Designing a small helical binder for a FliJ family protein

The surface covered by the binder lay along two helices of the target and the short loop between them. It offered a strip of hydrophobic and aromatic side chains, bordered by glutamates, arginines and a lysine. The target was a flagellar FliJ family protein from Rhodobacterales, possibly a single domain of it, and the binder was a 64-residue minibinder. All structures and binding effects described here were computed, and none was measured.

Target sequence: MKEREKTYALLARLHTQEMETQASTLAALQGEADRLVSERNRLDQSRKEGASVTMVEAMPYRGRFLNIVRKENQRLSRLIDDVERRIETQRDKVMEAYREVRSSEKLREDVKDNIRRAIRQSAQTEADELILLRRITDNNPAR

Starting binder sequence: MSEETTRQLKGIASVFDYLVPNNAPVEDIIAVFEYMVAYAKNGDPEMKKIVEDAKKKLEEVLKK

Here is the predicted structure of the unmutated complex.
Amino acid sequence: MKEREKTYALLARLHTQEMETQASTLAALQGEADRLVSERNRLDQSRKEGASVTMVEAMPYRGRFLNIVRKENQRLSRLIDDVERRIETQRDKVMEAYREVRSSEKLREDVKDNIRRAIRQSAQTEADELILLRRITDNNPAR
Amino acid sequence: MSEETTRQLKGIASVFDYLVPNNAPVEDIIAVFEYMVAYAKNGDPEMKKIVEDAKKKLEEVLKK
């Protein structure tokens, strides 16, 4: 019974380490998504600023500029979509790891409860035997 | 007026600065640079500085 408790405690520790690793990976993906969204927002603001034409000599270049920015916005949108899909998968991994931690902890607690019950039963048996032994000794006046 | 024009050139330059490290096609980098040059043709010293900085980056891209 003690070896089972040690086994479940080790499993809970290992699953906790796995959960922490998966959570760290999720945080990194969330940071990457935030960085990409910020980059797309800045590119869109730069598009608006660069598309305002106050210099007539620059007008012939404006259309190609807008097409170039549009292509890059589409590329960023595809990268964001990819990272967001990876986030969803990673959330599932974090939740699976969490469930393994909870499962291992419950198994450990069940073993601890069984040990406590066995100790109480052993102590009750010893107490009963000591009471009986006192009765025999007290009722036997041979000296 | 020239502050607004400089802000607009800075917007174009921001796109240029995005394209270079993201390995955009060289022809796209050149096209955005040409837009910057046209914008700054009769520009003040600040606008000319912006174009000169971009030119140095473009020269580095073309050396590859």

In the starting model, the binder's first helix laid I12, V15 and L19 along the target's hydrophobic strip around F65, I68 and V69, while its Y18 hydrogen-bonded to target E72 and R75. The second helix placed V32 on target F65 and I68, Y35 among target A58, Y61, R62 and F65, and Y39 against the target's loop. Each design was made from the running best, initially this starting binder, and compared with it.

The first design replaced G with E at position 11 and was predicted to bind much more weakly. The glycine, in the first helix, had only grazed target S46, E49 and G50. The variant could not be placed reliably on the target, so there were no new contacts to explain why glutamate fared poorly in this particular sequence.

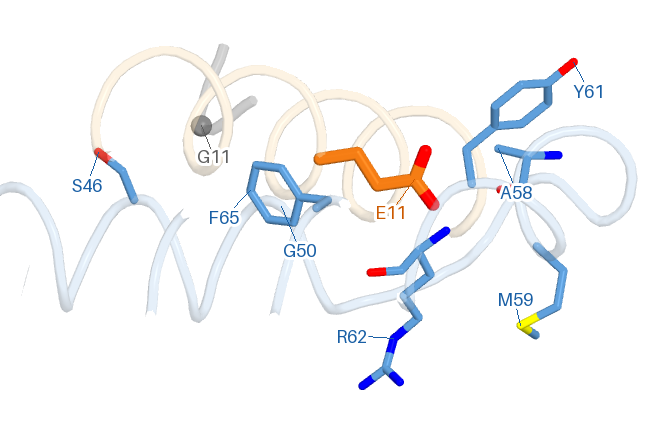
G to E at position 11, laid onto the earlier pose near target S46, G50 and F65, with the old side chain gray, the new one orange and target residues blue. The close-ups each come from a single predicted structure, whose polar contacts are dashed; the text goes by what most predictions agree on, which may be fewer bonds.

The next design combined V to L at position 15, Y to M at 18, N to Q at 22 and A to Y at 31. Its predicted binding was far weaker. L15 traded target S46 for I68, Q22 kept the hydrogen bond to target R75, and Y31 reached the backbone of target P60. M18 turned toward target E39, R42 and L43, giving up the tyrosine's hydrogen bonds to E72 and R75. That loss was a plausible cost, though it was not tested alone.

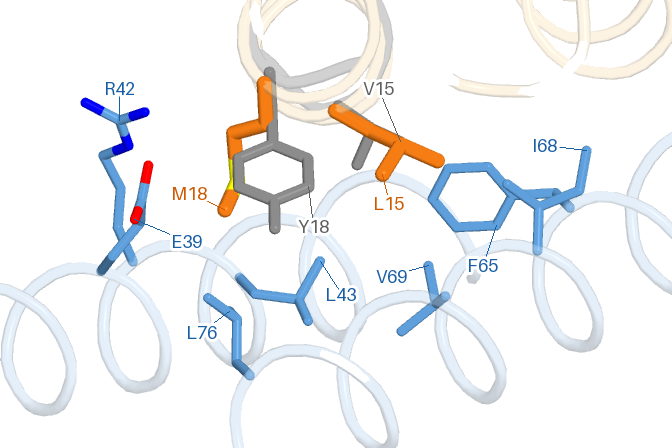
Y to M at position 18 and V to L at 15, with target L43, F65, I68 and V69.

Replacing G with A at position 11, V with I at 15, D with Y at 28 and A with Q at 31 left predicted binding about the same. A11 rested against target S46 and E49, I15 added target L43, and Q31 added target I68. Y28 stayed on target I68 but lacked the aspartate's salt bridges to R64 and K71. Gains and losses may have cancelled.

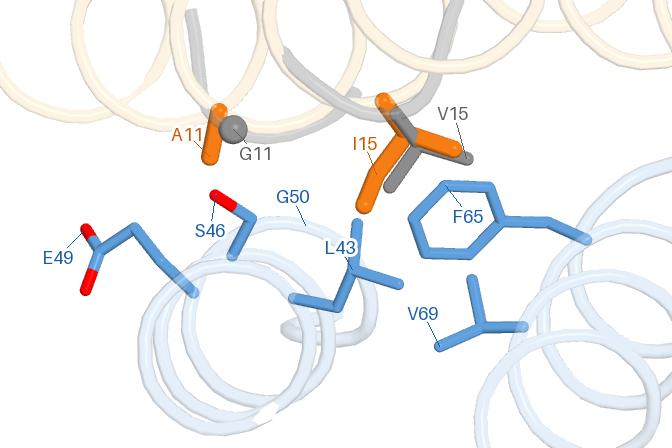
V to I at position 15 and G to A at 11, with target L43, S46, E49 and F65.

A to G at position 31, in the second helix, made no clear difference to predicted binding. The alanine had leaned on target R64. Glycine hardly reached it, but binder E34 formed a salt bridge with that arginine, perhaps compensating.

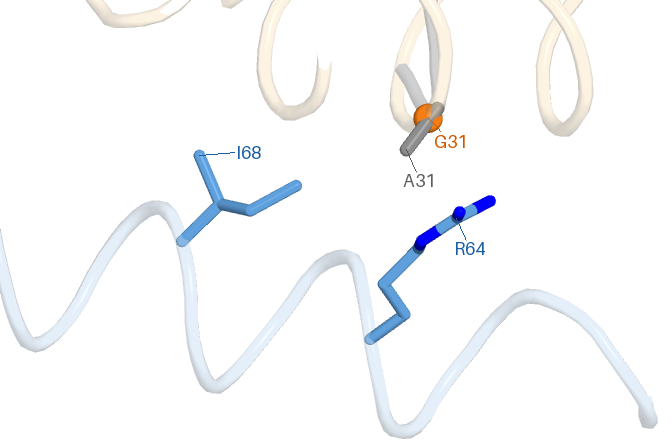
A to G at position 31, beside target R64 and I68.

A design with V to A at position 15, A to F at 24, A to Y at 31 and E to Q at 34 was predicted to bind more weakly. F24 settled on target E72, Y31 reached target P60 and Y61, and Q34 stayed on Y61. The smaller A15 kept target F65 but lost S46 and V69, and binder Y18 and N22 lost their hydrogen bonds to target R75. Thinner packing and those missing bonds may both have mattered.

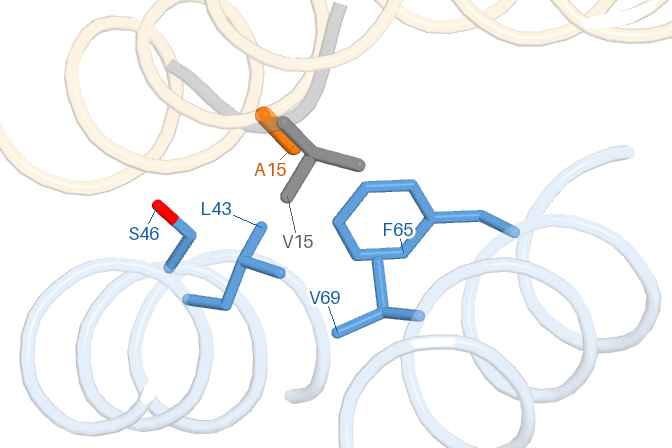
V to A at position 15, with target L43, S46, F65 and V69.

With R to E at position 7, N to G at 22, D to A at 28 and Y to R at 35, the binder was predicted to bind much more weakly. No dependable pose emerged. The replacements removed side chains that had bonded to target R75, R64 and K71, and put a positive charge where a ring had lain beside target R62 and F65. Any of these could have contributed.

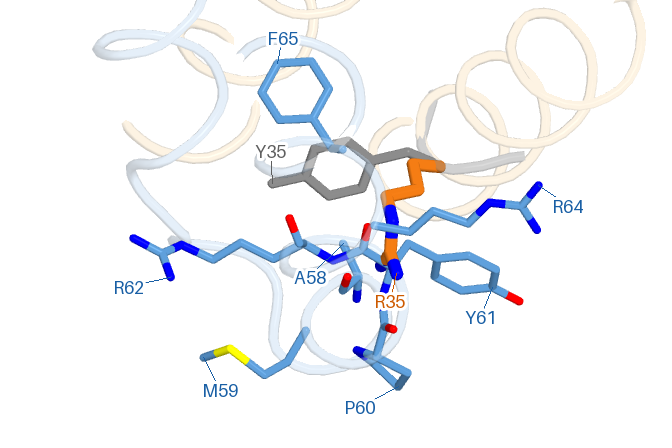
Y to R at position 35, laid onto the earlier pose near target Y61, R62 and F65.

T to H at position 5, L to S at 19, D to Y at 28 and Y to M at 35 together gave far weaker predicted binding. The binder's placement was again uncertain. T5 had hydrogen-bonded to target T54, and L19 had covered target I68 and E72. Since Y28 had been tolerated in an earlier combination, the other replacements were likelier causes.

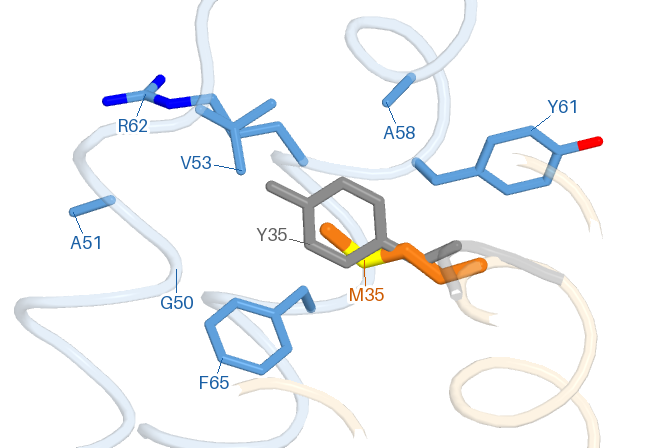
Y to M at position 35, among target A58, Y61, R62 and F65.

After Y to F at position 39, predicted binding was essentially unchanged. The ring still lay on target M55 and A58, while the hydroxyl's bonds to target S52 and T54 disappeared. Hydrogen bonds often yield little net gain when water can satisfy the same groups, which may have applied here.

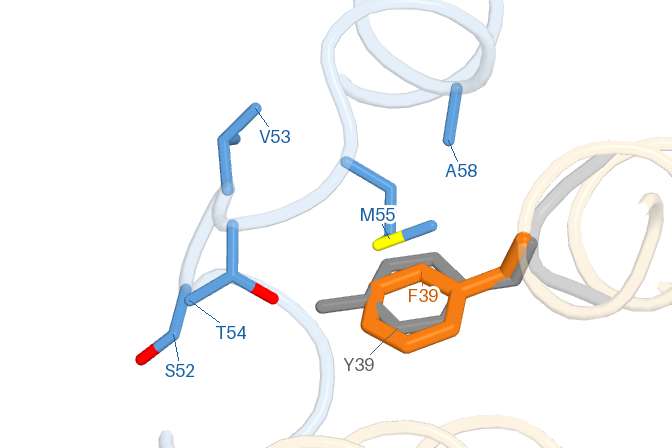
Y to F at position 39, with target S52, T54, M55 and A58.

The design with A to R at position 24 was predicted to bind more tightly, and it became the running best. Alanine, in the loop between the binder's helices, had scarcely reached target E72. Arginine lay against target E72 and R75 and formed a salt bridge with E72. The added packing and charge pairing apparently outweighed both the nearby positive charge of R75 and the loss of its hydrogen bond with binder N22.

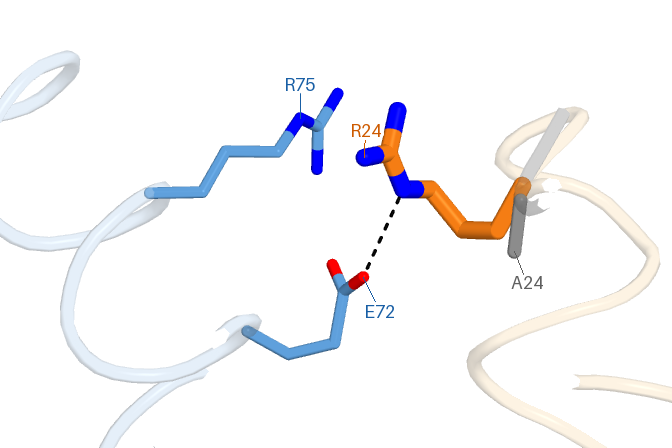
A to R at position 24, with target E72 and R75.

With R24 carried forward, E to K at position 27, V to N at 32, E to A at 34 and Y to F at 39 produced a design predicted to bind more weakly. K27 lost a backbone hydrogen bond to target R64, whereas A34 and F39 kept their packing. Polar N32 largely withdrew from target F65 and I68, a hydrophobic patch that valine probably suited better.

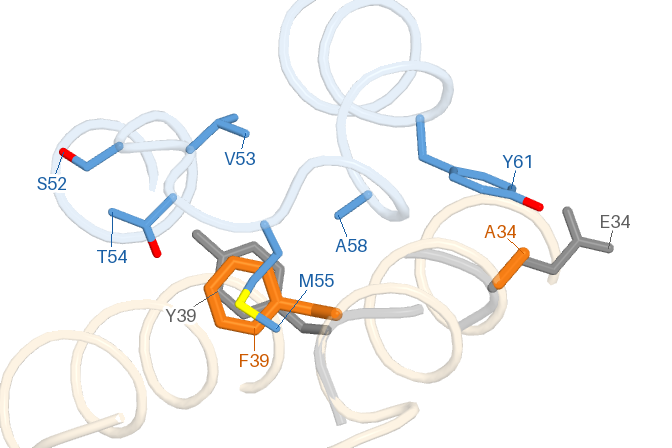
Y to F at position 39 and E to A at 34, with target M55, A58 and Y61.

S to D at position 14 was predicted to bind about as tightly as the running best. The serine had only brushed target S46. Aspartate brought a negative charge near target E49, with little apparent penalty.

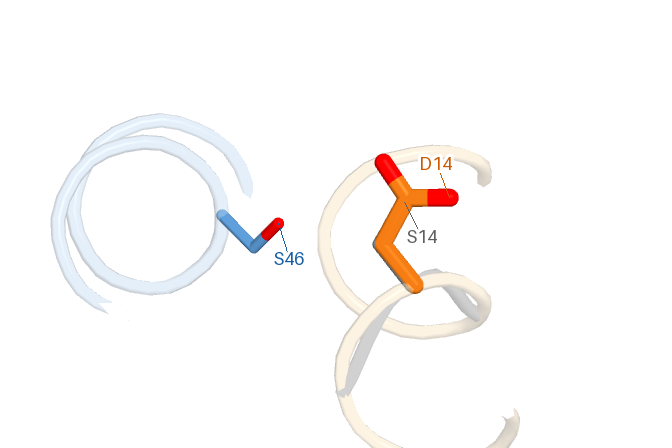
S to D at position 14, beside target S46.

Combining E to Q at position 4, P to Y at 25, V to F at 32 and Y to Q at 35 made predicted binding much weaker. The binder shifted on the target. Q4 remained peripheral, and Y25 gained contacts with target I68, K71 and E72. F32 moved from target I68 toward Y61 and R64, while Q35 lost target A58, R62 and F65. The new contacts seemingly could not make up for the disturbed central packing.

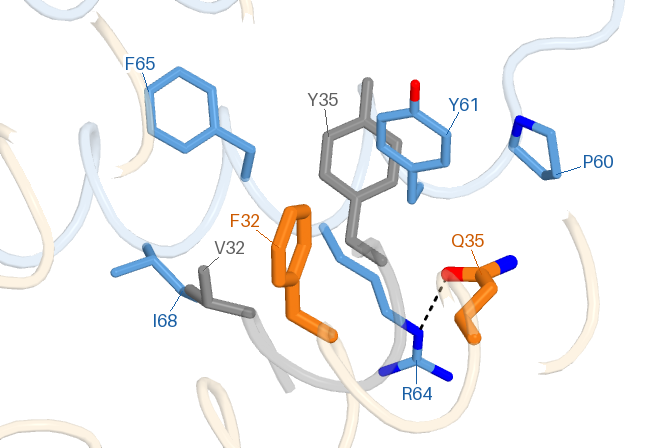
Y to Q at position 35 and V to F at 32, with the old binder laid onto the new pose near target Y61, R64 and F65.

Y to H at position 39 had little effect on predicted binding. Histidine made only glancing contact with target V53, M55 and A58, and binder T5 and Q8 lost their hydrogen bonds to target T54. As the phenylalanine had suggested, this edge seemed forgiving.

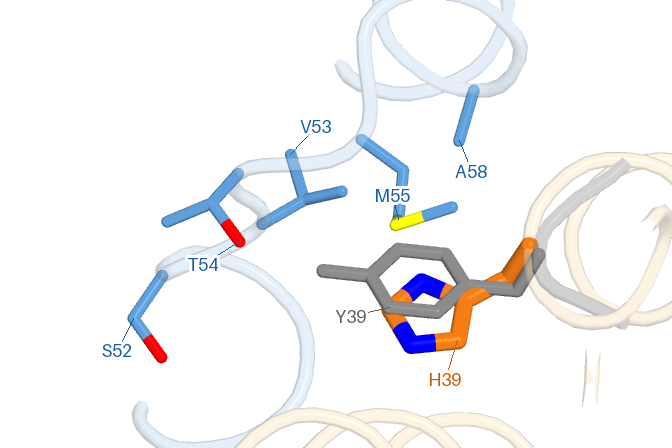
Y to H at position 39, with target V53, T54, M55 and A58.

A design carrying R to H at position 7, G to F at 11, V to F at 32 and Y to V at 35 was predicted to bind far more weakly. It had no trustworthy pose. Rings at positions 11 and 32 might have crowded the interface, and valine might have underfilled the tyrosine's place against target Y61 and F65, but these effects could not be separated.

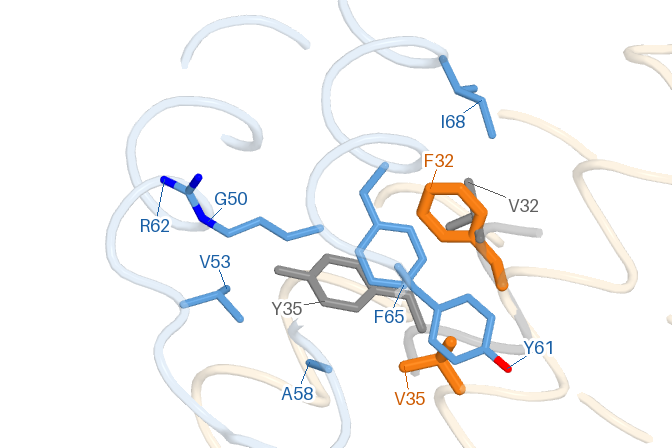
Y to V at position 35 and V to F at 32, with target Y61, R62, F65 and I68.

A to G at position 31, now alongside R24, again left predicted binding about level. As before, packing against target R64 faded while binder E34 gained a salt bridge to it.

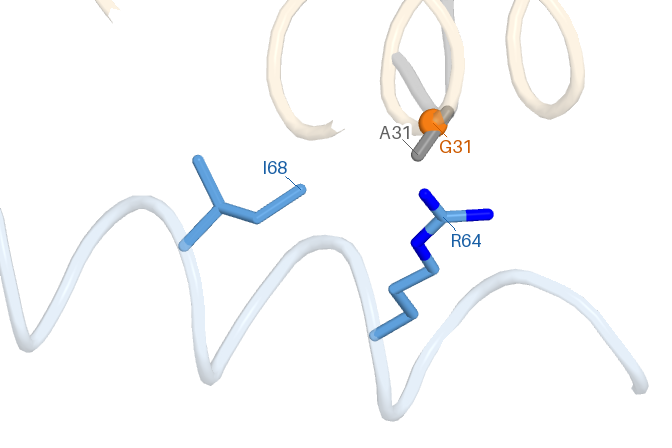
A to G at position 31 in the R24 binder, beside target R64 and I68.

The combination of M to S at position 1, G to E at 11, A to G at 31 and Y to F at 35 was predicted to bind more tightly and became the running best. Position 1 made no lasting contact either way, and G31 barely met the target. E11 packed against target E49 and hydrogen-bonded through its backbone to target S46, while binder R7 formed a salt bridge with E49. F35 gave up the hydrogen bond to the backbone of target G50, but kept the ring's packing and added target V53. The glutamate that had been so costly alone was accommodated here, perhaps because losing the tyrosine hydroxyl let this region settle differently.

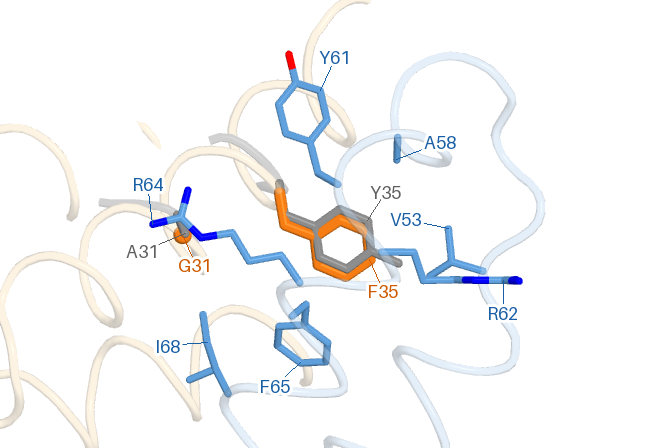
Y to F at position 35 and A to G at 31, with target V53, Y61, R64 and F65.

Reverting E to G at position 11 gave a design predicted to bind more weakly. The backbone bond to target S46 survived, but the packing on target E49 vanished, as did binder Q8's contacts with target V53 and the E49 backbone. This isolated a contribution from E11, whose value evidently depended on the surrounding sequence.

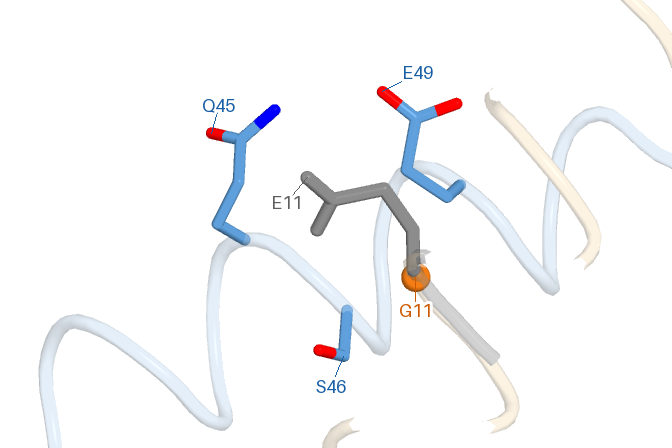
E to G at position 11, with target Q45, S46 and E49.

The best design overall therefore carried S1, E11, R24, G31 and F35. It had a confidently modelled interface and was predicted to bind more tightly than the starting binder.

Final binder sequence: SSEETTRQLKEIASVFDYLVPNNRPVEDIIGVFEFMVAYAKNGDPEMKKIVEDAKKKLEEVLKK

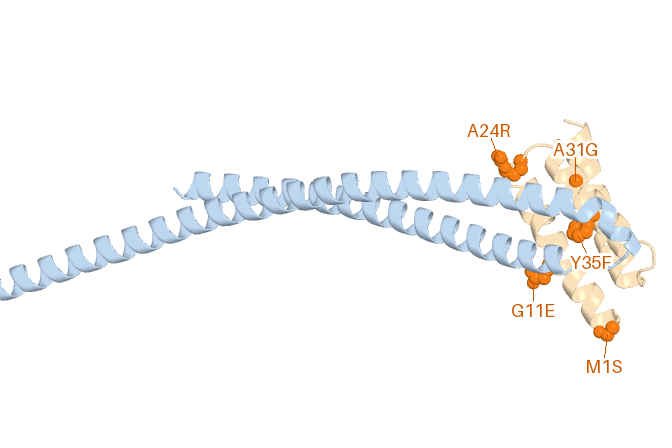
The final complex, with the target pale blue, the binder pale orange and the side chains that differ from the start as orange spheres.

The predictions favored a hydrophobic center over target F65, I68 and V69, supplied by binder I12, V15 and V32, with an aromatic ring at position 35 against target Y61 and F65. Every design without that ring was predicted to bind much more weakly, although each also carried other replacements. Around the center, they favored arginine at position 24 to pair with target E72, and retained Y18 for its hydrogen bonds to target E72 and R75. Glutamate at position 11 helped in the company of S1, G31 and F35, but was strongly disfavored alone in the starting binder. Positions 14, 31 and 39 tolerated the single replacements tried. On the less direct evidence of combined replacements, the changes to avoid were removing the rings at 18 or 35, shrinking the side chain at 15, and putting a polar or bulky residue at 32.